# Designing a minibinder against SepF

An exposed stretch of beta sheet poses a double chemical problem: its backbone needs hydrogen-bond partners, while its side chains mix greasy surfaces with charges that are costly to remove from water. This site on the bacterial cell division protein SepF is built largely from such strands and their neighbouring loops. Every structure and binding outcome here comes from computation rather than experiment.

Target sequence: MAIKDFVGKMKGNEDEYMELEGEEAQVDKRMLVEVERLDNYADSDRLQRKVREGNILLVKIRDLKAKDMEELKRSVEKLRKTCLAINGDIAGLGEDWLVLTPSTAMVHREQAS

Starting binder: SESKKGKIDLGKIWKQFPDKEEKRAFLNMIMKAVAKSDTEEEAAEAIRKVMKKAEKEVKKAKQQ

Predicted complex (target, then binder):
């Protein structure tokens, strides 16, 4: 149970301080799917920002995998840490793609309970 | 291709799948279509086709 949700209930008699919290549920949040690519380690910075923004990323890795598997591994490890930090996910998609999923798009994980 | 960059707004379709299972099925369709793609352009087109199918399904559900 989130403390802020709990506090909101407790302060029902003090509506003047809780009005702003009632409005935040109206955030205009779009769910975007972006087709991206990872060609070098620096690309991971752009991808991190996009997944933090709530975007689902479908990332082509074929070229980097063929060029430099170690750089791919480093990039994926960085992206994996980002996804875990935001309660999202990262997974392989076929042989040539990754999918990065923000928490707002997490609808199922086989291993996570 | 450069003008698009494969950004596709799931927008109101995403919101019209209120059940987590339906959202998962929708994403799974997108992921399967992309997995078969060889290029960013093919992947973007495949996603658009899934979007069209999803809109049809939502329309059908509302018309019931």
């Amino acid at each position: 149970m989130a403390i802020k949700d709990f506090v909101g209930k407790m302060k029902g008699n003090e509506d003047e301080y809780m009005e702003l919290e009632g409005e935040e549920a109206q955030v205009d949040k779009r769910m975007l799917v972006e087709v991206e690519r990872l060609d070098n380690y620096a690309d991971s910075d752009r991808l991190q920002r996009k997944v933090r923004e709530g975007n689902i990323l479908l990332v082509k890795i074929r070229d980097l995998k063929a060029k430099d598997m170690e750089e791919l591994k480093r990039s994926v490890e960085k992206l994996r840490k980002t996804c875990l930090a935001i309660n999202g996910d990262i997974a392989g998609l076929g042989e040539d793609w990754l999918v990065l999923t923000p928490s707002t798009a997490m609808v199922h994980r086989e291993q996570a309970s | 291709s450069e003008s698009k960059k494969g950004k596709i707004d799931l927008g109101k379709i995403w919101k019209q799948f209120p059940d987590k299972e339906e959202k998962r099925a929708f994403l799974n369709m997108i992921m399967k279509a992309v997995a078969k793609s060889d290029t960013e352009e093919e992947a973007a087109e495949a996603i658009r086709k899934v979007m069209k199918k999803a809109e049809k399904e939502v329309k059908k559900a509302k018309q019931q």

The binder has 64 residues, forming a short strand and three helices. Each variant is made from the best design so far, called the baseline, and compared with it. Target residues are marked as SepF's; all others belong to the binder.

## p.Leu10Val

What is the predicted binding outcome of p.Leu10Val? An improvement. In helix 1, valine keeps leucine's backbone hydrogen bond to SepF Met31 and its contact with SepF Met31 and Val33. Gly11 gains a backbone bond to SepF Met31, and Trp14 reaches SepF Val107. The shorter side chain may let the backbones settle closer. This variant becomes the baseline.

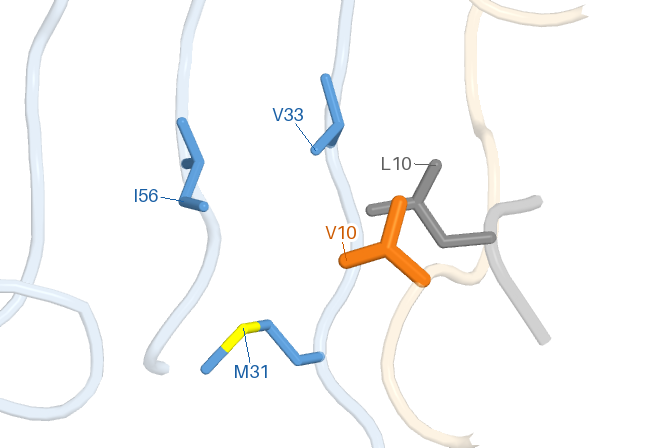
The p.Leu10Val replacement beside SepF Met31, Val33 and Ile56, with the old side chain gray, the new one orange and target residues blue. Throughout, dashed lines are the polar contacts of just the one model drawn; a bond that most other predictions lack is treated as absent in the text.

## p.Lys7Arg and p.Phe17Met

Up, down or flat: where does predicted binding go with p.Lys7Arg and p.Phe17Met? Up. On the strand, Arg7 lies against SepF Glu34 and near the like charge of SepF Lys50, just as lysine does. Loop position 17 has no lasting target contact with either side chain. The contacts do not explain the gain, and neither replacement can be credited alone. Both are carried forward.

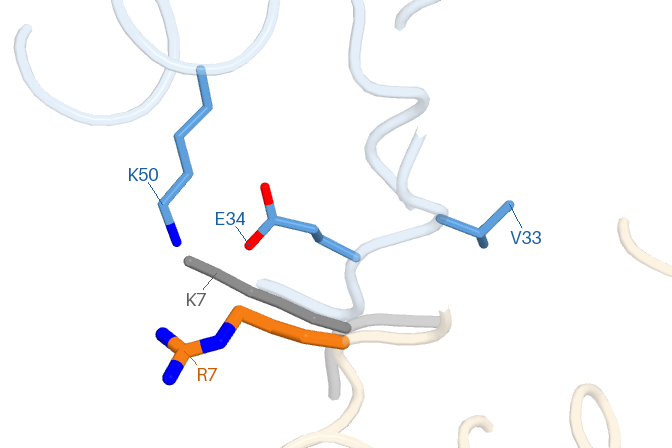
The p.Lys7Arg replacement near SepF Val33, Glu34 and Lys50.

## p.Asp9Val and p.Val10Tyr

Is it true that p.Asp9Val with p.Val10Tyr leaves binding unaffected? No, predicted binding drops sharply. Strand position 9 loses its salt bridge to SepF Arg30 and only grazes SepF Leu32. Tyr10 meets that leucine, abandoning SepF Met31 and Val33, backbone bond included, and the binder shifts. Lost charge, aromatic bulk or both could be responsible. Neither replacement is kept.

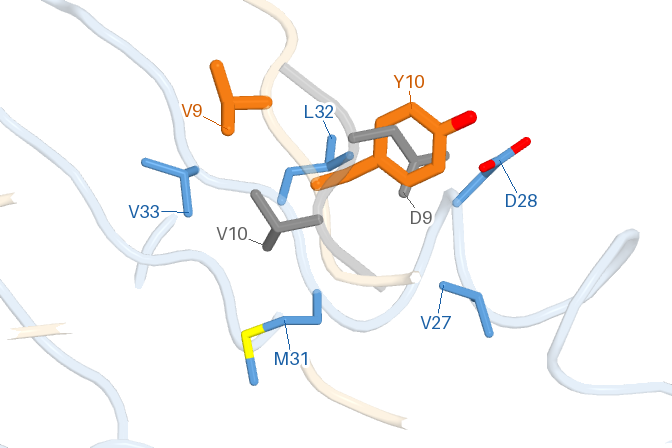
The p.Asp9Val and p.Val10Tyr replacements near SepF Met31, Leu32 and Val33, with the old binder overlaid on the new pose.

## p.Met51Lys

How does p.Met51Lys affect recognition of the target? Predicted recognition looks essentially the same. Neither side chain at this helix 3 position steadily touches SepF. Elsewhere, Glu40 loses its salt bridge to SepF Lys60 without evident cost. The baseline stands.

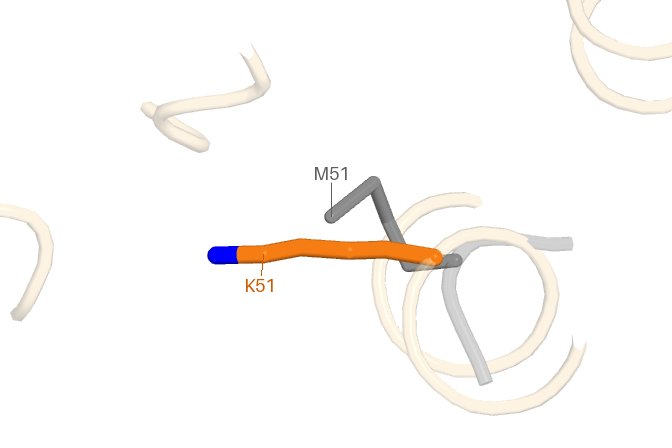
The p.Met51Lys replacement, with no target residue close enough to draw.

## p.Ala33Gly

Does p.Ala33Gly show enhanced affinity over the baseline? No, computed affinity is comparable. Glycine tends to loosen helices, but this helix 2 position, which makes no regular target contact before or after, appears to tolerate it. Alanine stays.

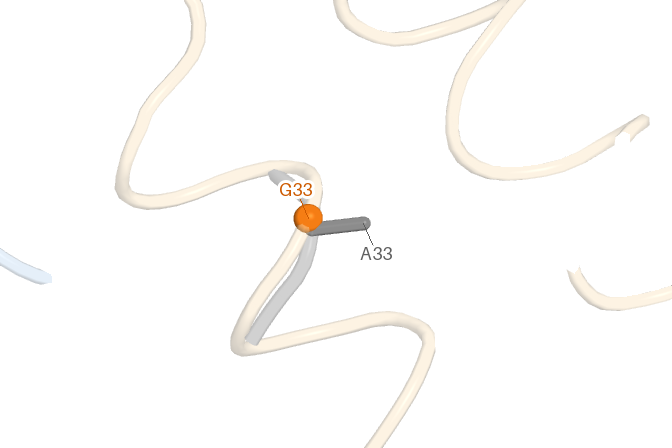
The p.Ala33Gly replacement, with no SepF residue within drawing range.

## p.Gly6Lys and p.Glu41Met

What is the expected outcome of p.Gly6Lys with p.Glu41Met? No meaningful shift in binding. Loop position 6 keeps its backbone hydrogen bond to SepF Val35, and lysine adds contact with that valine. Position 41 in helix 3 remains outside the interface. The added contact brings the pair no net benefit, so the baseline holds.

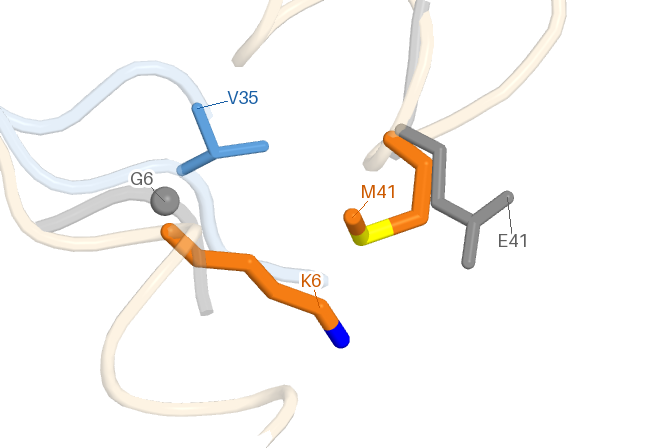
The p.Gly6Lys and p.Glu41Met replacements, shown with SepF Val35.

## p.Arg7Lys and p.Arg24Gln

Do p.Arg7Lys and p.Arg24Gln send modelled binding up, down or leave it flat? Down. Position 7 keeps the same neighbours, SepF Glu34 and Lys50. In helix 2, Arg24 rests against SepF His108, whereas the shorter glutamine only brushes SepF Met106, Val107 and His108. Lost reach may matter, but so may undoing the earlier replacement at position 7. Both arginines stay.

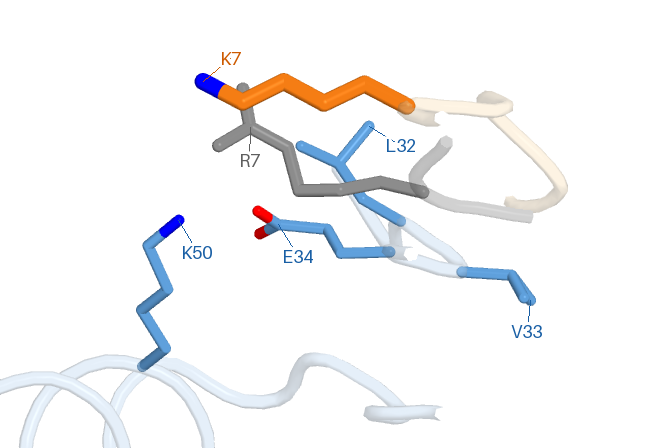
The p.Arg7Lys replacement beside SepF Leu32, Val33, Glu34 and Lys50.

## p.Asp19Ser and p.Asp38Gly

Would p.Asp19Ser with p.Asp38Gly leave binding unaffected? Yes, essentially so in the prediction. Both positions lie in loops, and 19 has no steady target partner either way. Asp38 makes hydrogen bonds involving backbone with SepF Lys60 and Arg62, which glycine scarcely reaches. Those bonds seem dispensable here, though the pair is not adopted.

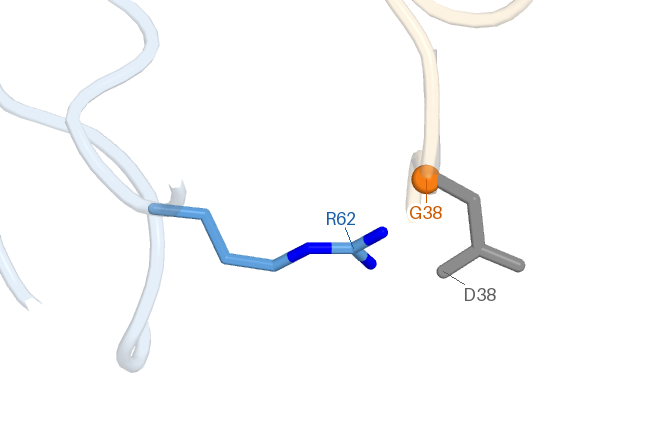
The p.Asp38Gly replacement next to SepF Arg62.

## p.Glu57Ala

What does p.Glu57Ala do to recognition of SepF? Modelled recognition is about the same. Neither glutamate nor alanine engages the target from this part of helix 3, and both suit a helix, which probably explains the indifference. The baseline is unchanged.

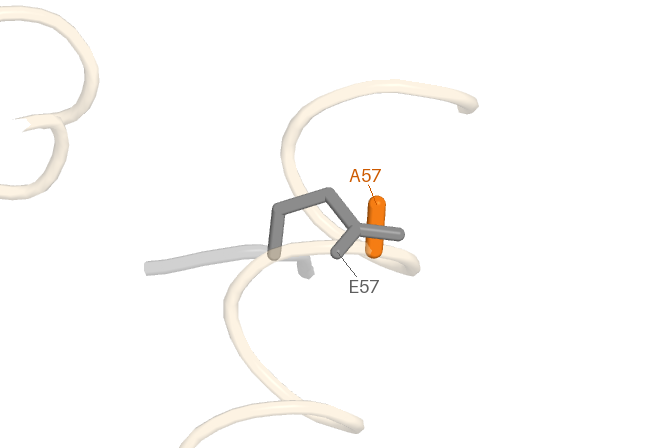
The p.Glu57Ala replacement, with no target residue near enough to show.

## p.Val10Leu and p.Glu40Trp

Do p.Val10Leu and p.Glu40Trp enhance affinity over the baseline? No, predicted affinity is greatly diminished. In the baseline, Val10 touches SepF Met31 and Val33, while Glu40 in helix 3 lies against SepF Val35 and forms salt bridges with SepF Arg37 and Lys60. The variant cannot be placed reliably, so its contacts are unknown. Leucine reverses an earlier gain and tryptophan swaps a complementary charge for bulk, so both may contribute. Neither is retained.

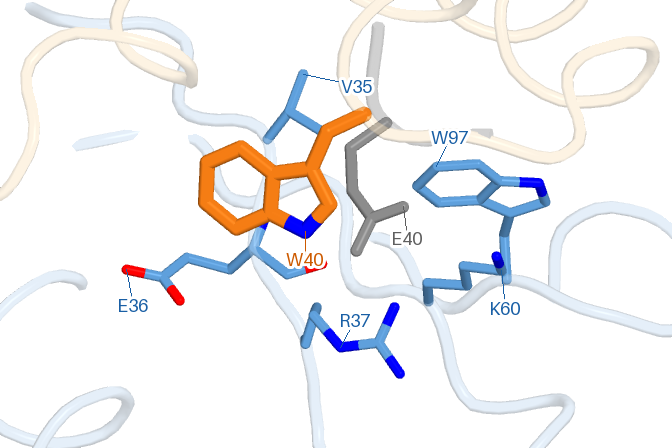
The p.Glu40Trp replacement near SepF Val35, Arg37, Lys60 and Trp97, with the variant laid onto the earlier design's pose.

## p.Ser37Asn

What binding outcome is predicted for p.Ser37Asn? A reduction. This loop position keeps its backbone hydrogen bond with SepF Trp97, but neighbouring Asp38 now sits close to SepF Asp96. Asparagine may nudge the loop so that these negative charges repel. Serine stays.

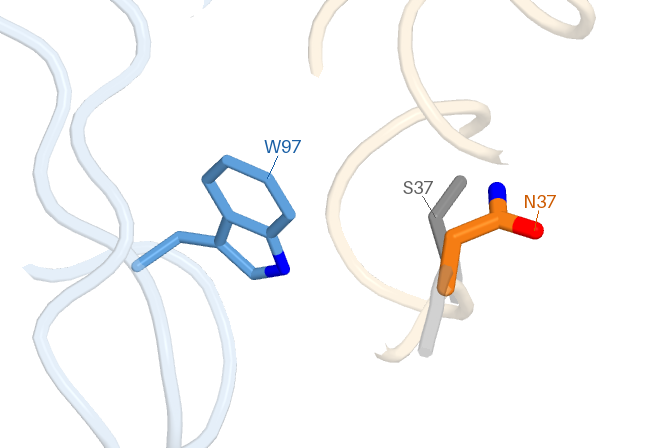
The p.Ser37Asn replacement beside SepF Trp97.

## p.Leu27Tyr

Up, down or flat: how does computed binding respond to p.Leu27Tyr? Down. Leucine in helix 2 leans on SepF Ala105, while tyrosine only skims SepF Ile56, Val99 and Thr101. The binder shifts: Gly11 loses its backbone bond to SepF Met31, Trp14 leaves SepF Ala105, and Ile47 leaves SepF Val33. The larger, polar-tipped ring seems to fit this greasy patch poorly. The baseline keeps leucine.

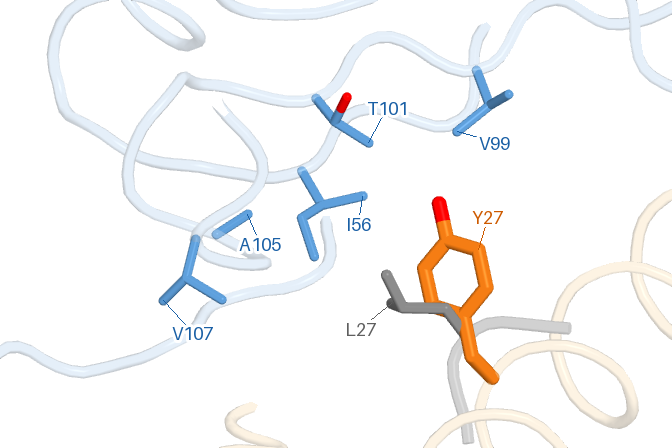
The p.Leu27Tyr replacement among SepF Ile56, Val99, Thr101, Ala105 and Val107.

## p.Gly6Met and p.Ile30Gln

Is binding unaffected by p.Gly6Met with p.Ile30Gln? No, it is predicted to fall steeply. Met6 keeps the backbone bond to SepF Val35 and adds contact there, much as lysine does. In helix 2, Ile30 sits against SepF Val33, which glutamine hardly meets. Losing that nonpolar contact is a plausible cause, although neither replacement is tested alone. Both are set aside.

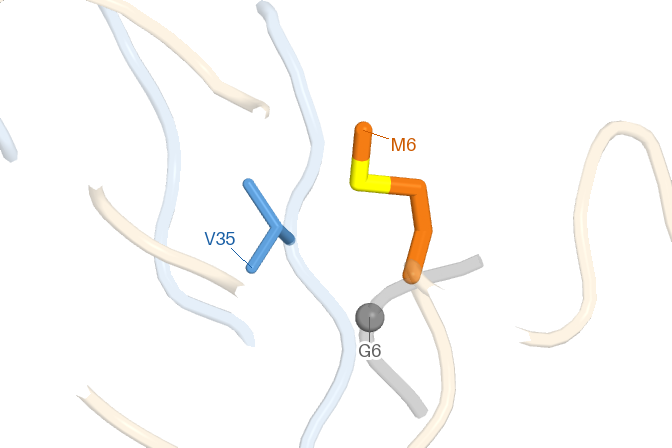
The p.Gly6Met replacement next to SepF Val35.

## p.Ala35Leu

How well does the binder recognise SepF with p.Ala35Leu? About as well as before, by prediction. Either side chain touches SepF Leu93 from helix 2, while Val34 loses its backbone hydrogen bond with SepF Trp97. There appears to be room for leucine but no net reward, and alanine remains.

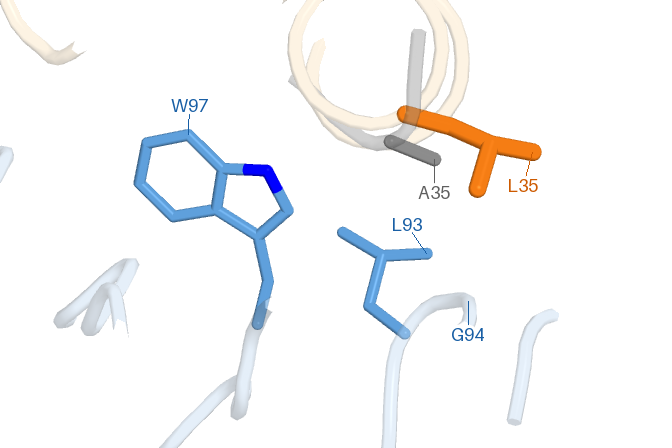
The p.Ala35Leu replacement near SepF Leu93, Gly94 and Trp97.

## p.Asp9Pro and p.Lys20Arg

Does p.Asp9Pro with p.Lys20Arg raise affinity above the baseline? No, expected affinity is comparable. Proline gives up the salt bridge to SepF Arg30 but stays against SepF Leu32. In helix 2, arginine preserves lysine's contact with SepF Val107. The Asp9 salt bridge therefore looks nonessential, at least in this pairing. The baseline stands.

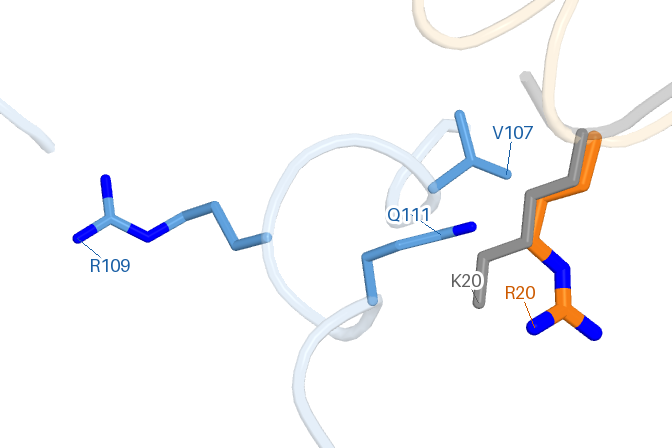
The p.Lys20Arg replacement beside SepF Val107, Arg109 and Gln111.

## p.Glu40Pro

What is the modelled binding outcome of p.Glu40Pro? A large reduction. Proline still touches SepF Arg37, but loses the salt bridges to SepF Arg37 and Lys60 and the contact with SepF Val35. This lone replacement shows that position 40 matters, probably through charge pairing, though proline's rigid backbone may add to the cost. Glutamate stays.

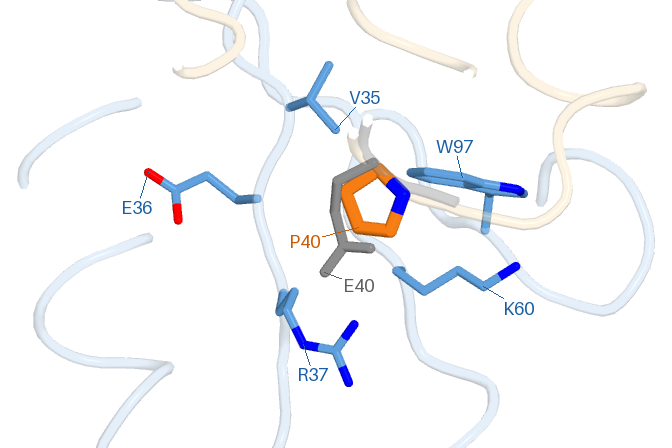
The p.Glu40Pro replacement near SepF Val35, Arg37, Lys60 and Trp97.

## p.Ala43Leu

Is predicted binding up, down or flat with p.Ala43Leu? Far down. Alanine in helix 3 nestles against SepF Val35 and Trp97, whereas leucine finds no stable contact and the binder moves. Val34 and Ser37 lose their hydrogen bonds with SepF Trp97, and Ala35 leaves SepF Leu93. New contacts elsewhere with SepF Ile56 and Val35 do not compensate. The space is probably too tight for leucine, so alanine is kept.

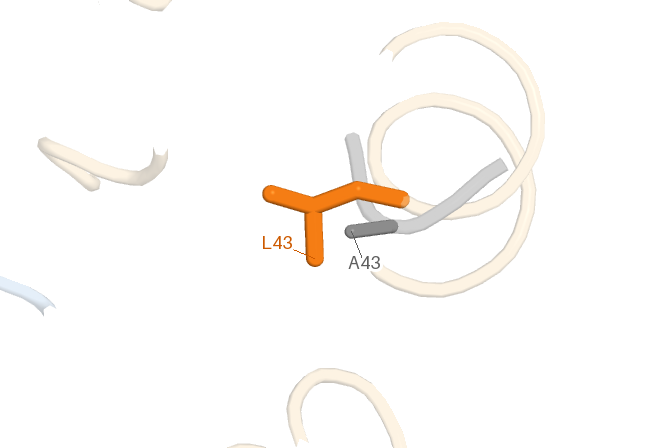
The p.Ala43Leu replacement, with the old binder overlaid on the new pose and no target residue close enough to draw.

## p.Met31Phe and p.Ala43Gly

Is it true that p.Met31Phe with p.Ala43Gly leaves binding unaffected? No, computed binding drops. In the binder's helix 2, phenylalanine keeps methionine's contacts with SepF Leu93 and Val99 and adds SepF Ile56 and Leu58. Gly43, however, loses SepF Trp97 and only grazes SepF Val35. Leu27 gains SepF Ile56, while Trp14 and Ile47 part from SepF Ala105 and Val33, respectively. The ring may displace its neighbours, or glycine may leave a gap; the pair cannot distinguish these. Neither is adopted.

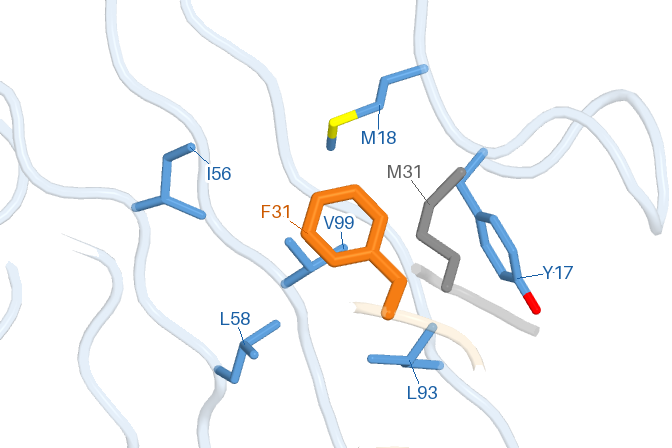
The p.Met31Phe replacement among SepF Ile56, Leu58, Leu93 and Val99.

## What SepF wants from a binder

The best design carries p.Leu10Val, p.Lys7Arg and p.Phe17Met. It is predicted to bind far better than the start, with a confidently modelled interface.

Final binder: SESKKGRIDVGKIWKQMPDKEEKRAFLNMIMKAVAKSDTEEEAAEAIRKVMKKAEKEVKKAKQQ

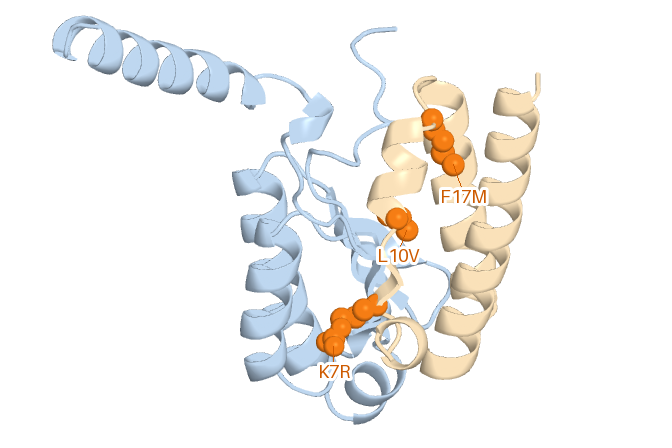
The final complex, with SepF pale blue, the binder pale orange and side chains that differ from the start as orange spheres.

The predictions favor backbone pairing along SepF Met31, Val33 and Val35, supplied by binder positions 6, 8, 10 and 11. Compact valine suits position 10 better than leucine. Arg7 and Met17 are favored together, with their separate contributions unresolved.

Beside this pairing, the models favor closely fitted nonpolar side chains: leucine at 27 and a small alanine at 43, against SepF Val35 and Trp97. Ile30 probably belongs with them, and the binder's Trp14, Met31, Val34 and Ile47 complete the greasy face. At its edge, the preferred residues are glutamate at 40, opposite SepF Arg37 and Lys60, and serine over asparagine at 37.

The predictions argue against extra bulk at 10, 27 and 43, against removing Glu40, and against bringing negative charge near SepF Asp96. Single replacements outside the interface, at 33, 51 and 57, change little. Added contacts appear to be worth little when they come at the expense of the existing fit.